A leucine on one of the target's helices lay at the center of this site, in a nonpolar patch bordered by charged side chains and approached by two helices of the binder. The target was the Replication initiator A N-terminal domain-containing protein from Bacillota, possibly a single domain of it, and the binder was an 83-residue minibinder.

Target sequence: MDERFSKLSVEAKLLYGLMLDRMGLSRTNGLIDSLNRVYIYFTLDEVMECFHCAREKANKLIAELDARGIGLIETKRQRMGKPNIIYVKDFSSCG

Starting binder: QFEEAERLIEEAAEGMGGFPSLSRLFRVALRYFRRLVRRFDEEMEDPDDPRERRRRMEFRMALFRDVLLEIRRRAREERRRRQ

Folding the sequences together gives this model.
Amino acid sequence: MDERFSKLSVEAKLLYGLMLDRMGLSRTNGLIDSLNRVYIYFTLDEVMECFHCAREKANKLIAELDARGIGLIETKRQRMGKPNIIYVKDFSSCG
Amino acid sequence: QFEEAERLIEEAAEGMGGFPSLSRLFRVALRYFRRLVRRFDEEMEDPDDPRERRRRMEFRMALFRDVLLEIRRRAREERRRRQ
Repeated sequence: MDERFSKLSVEAKLLYGLMLDRMGLSRTNGLIDSLNRVYIYFTLDEVMECFHCAREKANKLIAELDARGIGLIETKRQRMGKPNIIYVKDFSSCG
Repeated sequence: QFEEAERLIEEAAEGMGGFPSLSRLFRVALRYFRRLVRRFDEEMEDPDDPRERRRRMEFRMALFRDVLLEIRRRAREERRRRQ
């Protein structure tokens, strides 16, 4: 749906592109959960560094992409202090 | 092909002088584009369905194109304000 992407900021569109790119590395490196879903690591600190932005802006970009916005990513908390993982939906597969 | 993306990169670069925030965003977009090109070469040996691989690449190229067009638009608006 064209309107969903038109509402994303250019920074959020770019962040989604970076996450899609990291999915390729995750597939190659075997980062696949027990349900055969590829996941990535992409921290808030990495977003801040990529865009040279404060934490508040980095959170807004994530919110544009997750369930609070377009719903193209899902962040899952892991147990025992492990880093959060992100599932990225490949919009192109909706065909 | 990547030729359209190269033209858009050159057009966006033309407008970057004196716009630090746009220059930063442009550098991030270039990093994404370089990785996209690298992944395309790697995926040529991928056993996945060629149609799905093409769709994924086409979507990623379209996303990058949209980013470059918006950067160009912002640069044009900033130049207009300086007049």

That leucine, Leu14, met the binder's Leu25, Val28 and Ala29 from helix 2 and Val67 from helix 3. Each step made one or more swaps in the best binder so far, the incumbent, and was compared with it. All structures and changes in binding were computed, and none was measured at the bench.

The first step, R60L, was predicted to weaken binding. Arg60, on helix 3, had rested against the target's Leu20 and formed a salt bridge with its Asp90. Leucine offered nonpolar surface but no charge, which may explain the loss, although the variant could not be placed reliably.

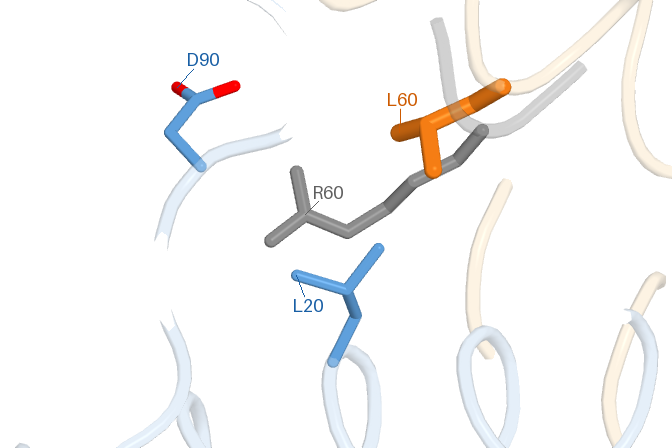
R60L near the target's Leu20 and Asp90, with the old side chain in gray, the new one in orange and target residues in blue. These views use one predicted model apiece and draw its polar contacts as dashes; the discussion ignores those that don't recur across predictions.

With F59N and V67F, both on helix 3, the binder was predicted to bind far more weakly. Phe59 had nestled among the target's Phe5, Tyr16, Leu20 and Phe91, while Val67 had met its Val10 and Leu14. No dependable arrangement emerged. Asparagine may have been too polar for the first patch, or phenylalanine too bulky for the second.

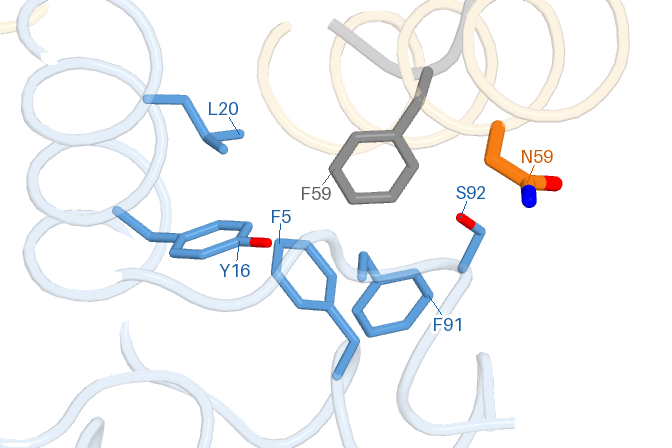
F59N beside the target's Phe5, Tyr16, Leu20 and Phe91.

Y32F and V67I together gave tighter predicted binding and became the incumbent. On helix 2, Phe32 kept the tyrosine's contact with the target's Gly17 but leaned on Leu14 in place of Leu18. Ile67, longer by a carbon, retained the target's Val10 and Leu14 and also reached Lys13. Either swap could have improved the nonpolar fit.

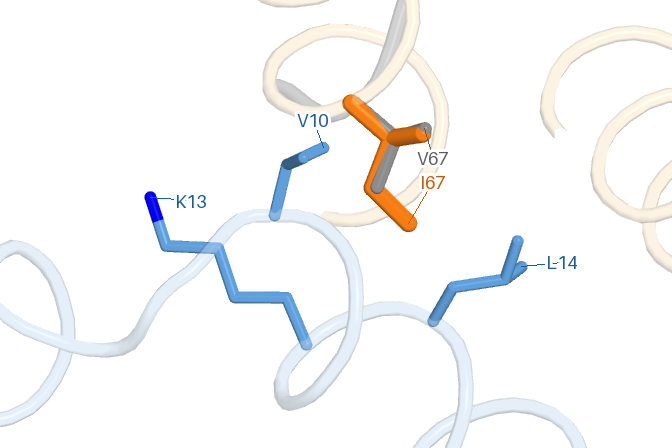
V67I with the target's Val10, Lys13 and Leu14.

R60Y lowered the predicted affinity. In this incumbent, Arg60 only grazed the target's Leu20 and Asp90, whereas tyrosine settled against Leu20. The contacts alone therefore did not explain the result, though the loss of a positive charge near Asp90 may have mattered.

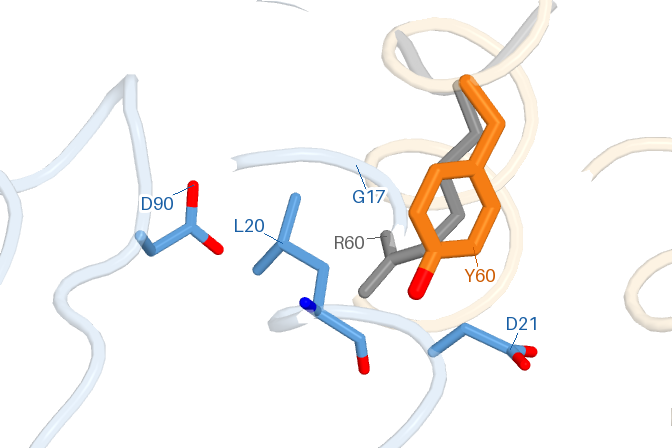
R60Y near the target's Leu20 and Asp90.

The E70D variant was predicted to bind more tightly and was kept. Glu70, on helix 3, had lain against the target's Val10. Aspartate preserved that contact and added a salt bridge with the target's Lys13. Since the charge was unchanged, the shorter side chain probably just positioned it better.

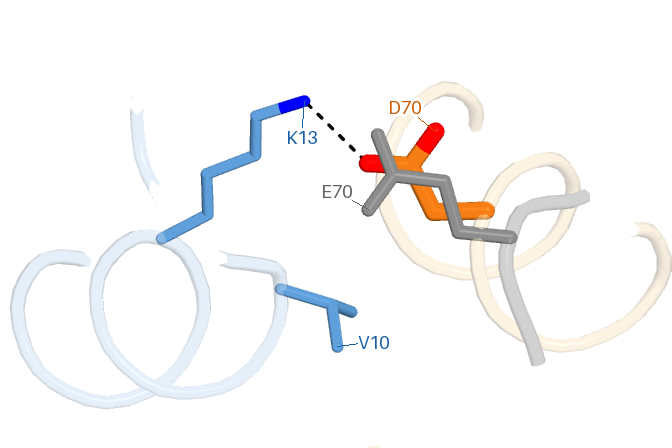
E70D with the target's Val10 and Lys13.

Next came D41R and A62R, which strengthened predicted binding and were carried forward. Position 41, on helix 2, had no lasting contact before or after, and position 62, on helix 3, merely brushed the target's Met1 in both forms. Elsewhere, the binder's Arg60 regained its bridge to Asp90 and its Leu63 met the target's Tyr16, suggesting an indirect benefit.

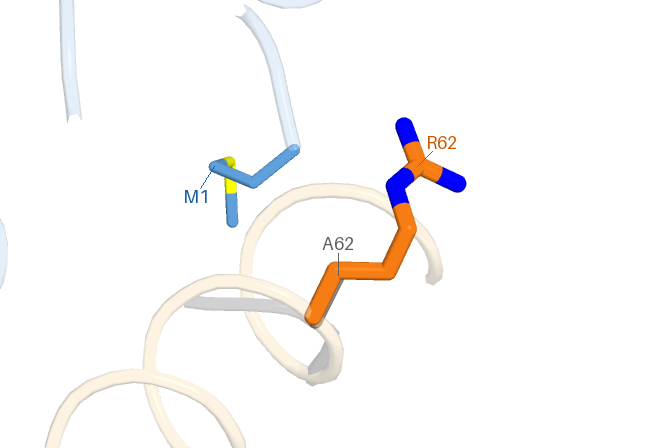
A62R near the target's Met1.

Weaker binding was predicted for V28K with R56K. Val28 had touched the target's Leu14 and Cys50, but lysine kept only Cys50. Position 56, on helix 3, remained marginal. The binder's Ala29, Leu63 and Asp66 also lost contact with Leu14, Tyr16 and Lys13, respectively. A charge at the nonpolar patch was the likelier cause, though the swaps were not separated.

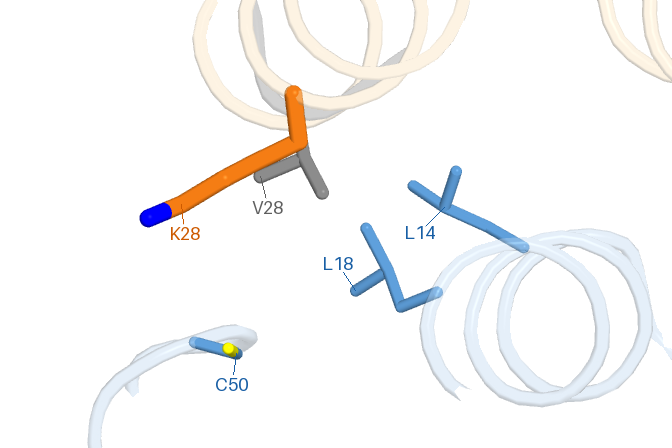
V28K beside the target's Leu14, Leu18 and Cys50.

A step combining F32W, R35Y and E52K was predicted to bind much more weakly. Trp32 spread onto the target's Leu18 and Asp21 and hydrogen-bonded to the backbone of Gly17. Yet Tyr35, on helix 2, could not replace arginine's salt bridge with Asp21, and the binder's Arg39 lost its own bridge to that residue. Position 52, on helix 3, gave up only faint contacts. The lost charge pairs may have outweighed the added surface.

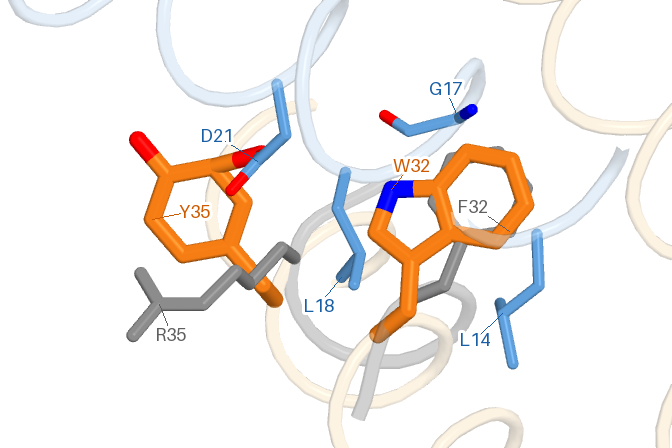
F32W and R35Y with the target's Leu14, Gly17, Leu18 and Asp21.

E6R with R60Q reduced the predicted affinity. Position 6, on helix 1, made no steady contact in either form. Gln60 still lay against the target's Leu20 but lacked the bridge to Asp90, a plausible source of the decline. Like charges also drew together, the binder's Glu52 nearing Asp90 and its Arg56 nearing the target's Arg27.

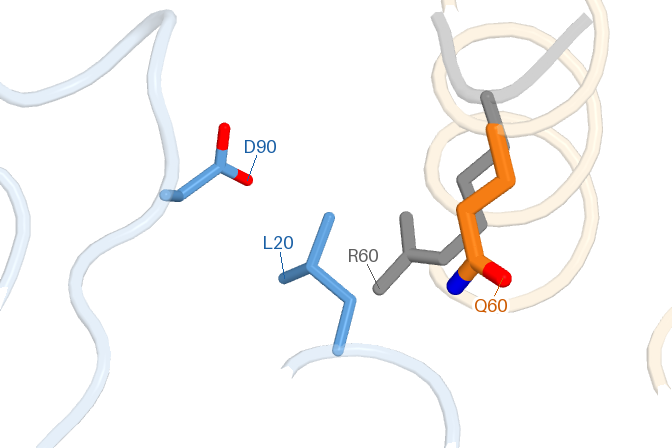
R60Q with the target's Leu20 and Asp90.

R60I alone caused a steep fall in predicted binding. Arginine had again engaged both Leu20 and Asp90 of the target, while the variant found no trustworthy placement. Isoleucine was uncharged, and its branching close to the backbone may have been a further handicap.

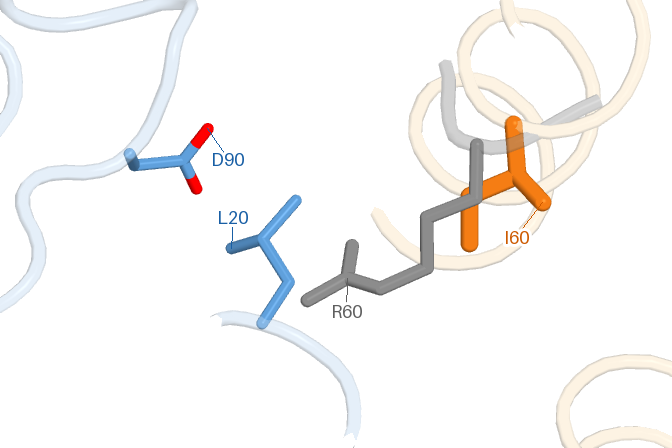
R60I near the target's Leu20 and Asp90.

For R56V with R60D, the prediction was far weaker binding. Arg56 had only skimmed the target's Asp90 and Ser92, whereas Arg60 had paired with Asp90. An aspartate at 60 would be expected to repel that former partner, but the modelled complex was too uncertain to show this.

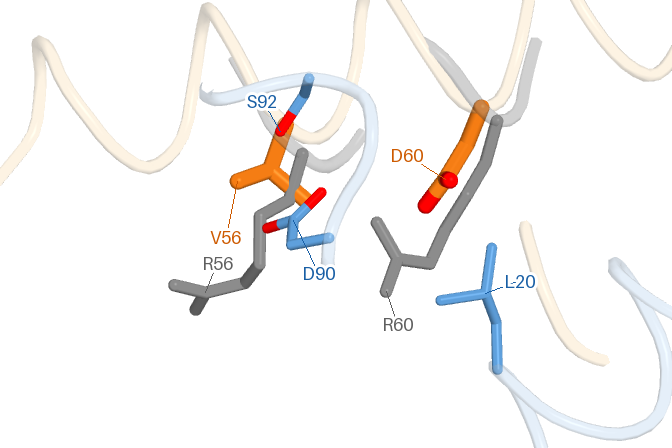
R60D and R56V near the target's Leu20, Asp90 and Ser92.

When V28K and R60Q were combined, the binder was predicted to bind far more weakly. Lys28 and the neighboring Ala29 again lost the target's Leu14, while Gln60 had no bridge to Asp90 and scarcely reached Leu20. Loosening both helices at once may account for the size of the drop.

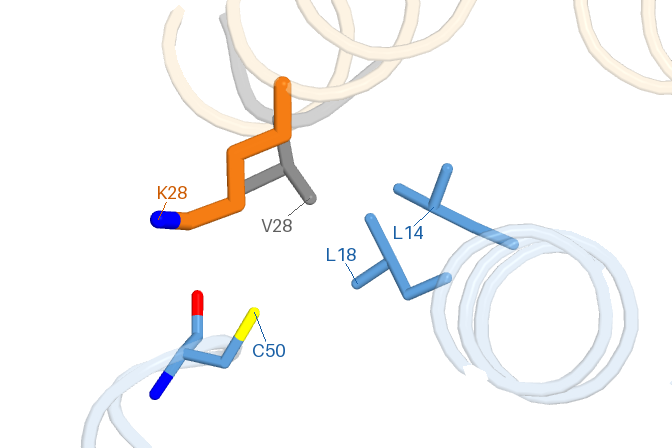
V28K with the target's Leu14, Leu18 and Cys50.

F19L, L68M and R74L produced a new incumbent, predicted to bind more tightly. Neither position 19, in a loop, nor position 68, on helix 3, held a steady contact before or after. Further along helix 3, Leu74 exchanged arginine's salt bridge with the target's Glu11 for a glancing touch on Val10. The contacts did not explain the gain, but that bridge was evidently dispensable here.

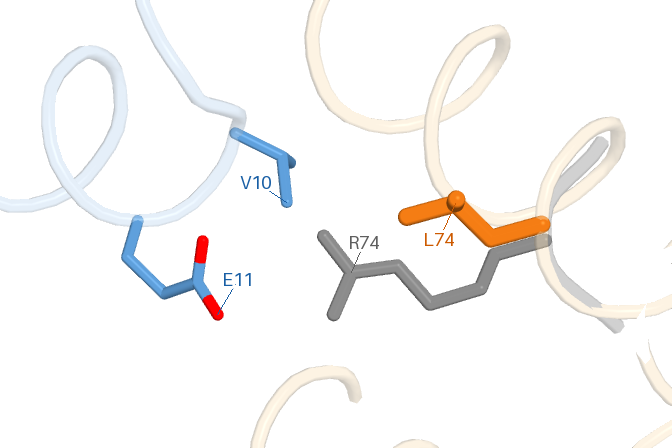
R74L near the target's Val10 and Glu11.

Predicted binding weakened sharply with L63A, I67M and D70Q. These helix 3 positions had held, in turn, the target's Phe5, its Lys13 and Leu14, and its Val10 and Lys13. The swaps removed bulk, added flexibility and erased the charge paired with Lys13. No credible complex was obtained, and their individual effects remained unknown.

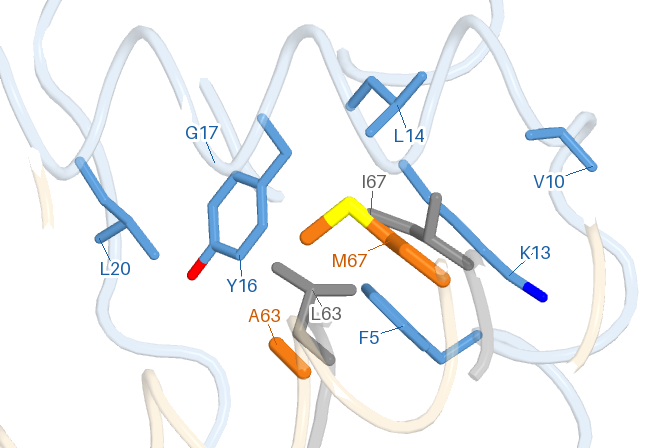
I67M and L63A among the target's Phe5, Val10, Lys13, Leu14 and Tyr16.

The variant carrying R24L and R60G was predicted to bind more weakly. Leu24, on helix 2, kept arginine's contact with the target's His52 and added Phe51. Gly60, lacking a side chain, lost both Leu20 and Asp90. That loss, or glycine's tendency to destabilize helices, could have masked any benefit at 24.

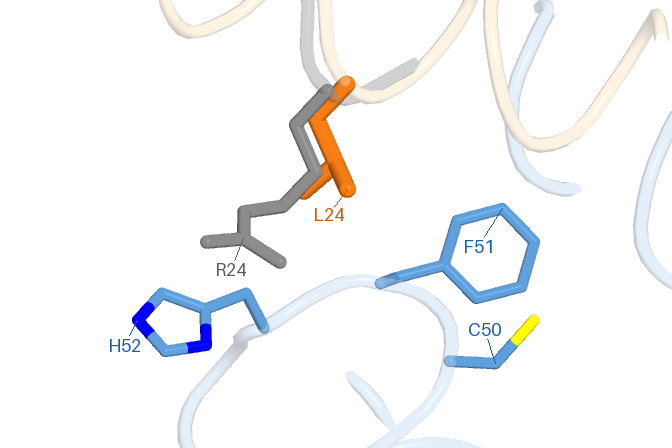
R24L beside the target's Cys50, Phe51 and His52.

R31N left predicted binding essentially unchanged and was not adopted. This helix 2 position traded a faint contact with the target's Cys50 for an equally faint one with Leu18, which the binder's Phe32 now also met. Position 31 appeared to be peripheral.

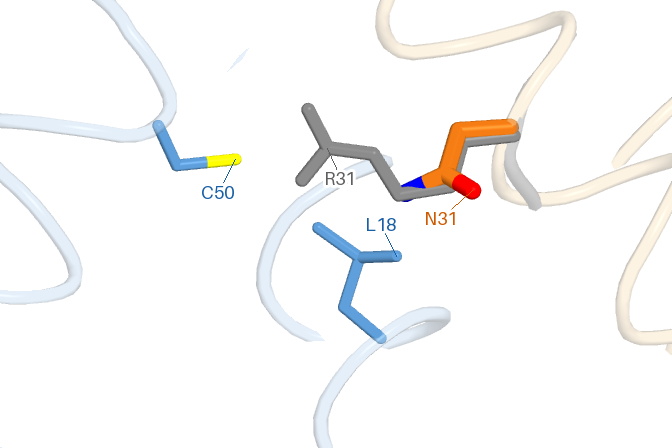
R31N near the target's Leu18 and Cys50.

The best design overall thus carried F19L, Y32F, D41R, A62R, V67I, L68M, E70D and R74L. It was predicted to bind far more tightly than the starting binder, and its interface was modelled with confidence.

Final binder: QFEEAERLIEEAAEGMGGLPSLSRLFRVALRFFRRLVRRFREEMEDPDDPRERRRRMEFRMRLFRDIMLDIRRLAREERRRRQ

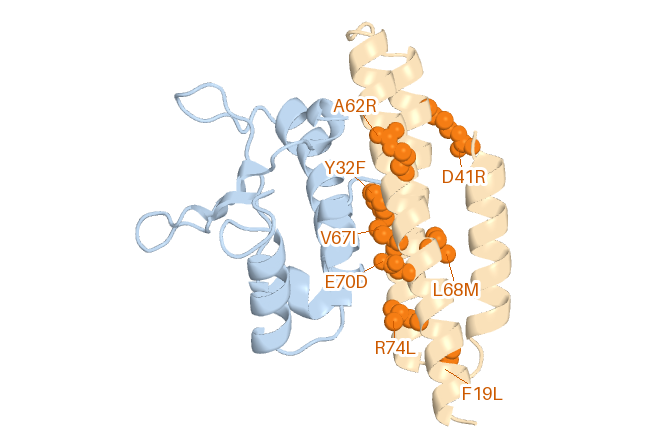
The whole final complex, with the target in pale blue, the binder in pale orange and side chains that differ from the start as orange spheres.

The predictions favored a nonpolar center flanked by complementary charges. The binder's Val28, Ala29, Phe32 and Ile67 enclosed the target's Leu14, with Leu25 alongside on Val10 and Phe51. The binder's Phe59 and Leu63 covered the patch formed by Phe5, Tyr16, Leu20 and Phe91. Around these, the target's Asp21 called for arginines at 35 and 39, and its Lys13 for aspartates at 66 and 70, with aspartate preferred to glutamate at 70. At 60, arginine could both lie along Leu20 and pair with Asp90, and every variant that replaced it was predicted to bind more weakly.

The predictions accordingly argued against removing that arginine. More tentatively, because the swaps came in groups, they disfavored a charge at 28, a small polar residue at 59, larger rings at 32 or 67, and trimming 63 or neutralizing 35 or 70. Added contact did not make up for a lost charge pair at Asp21 or Asp90, whereas the bridge to the target's Glu11 could be spared.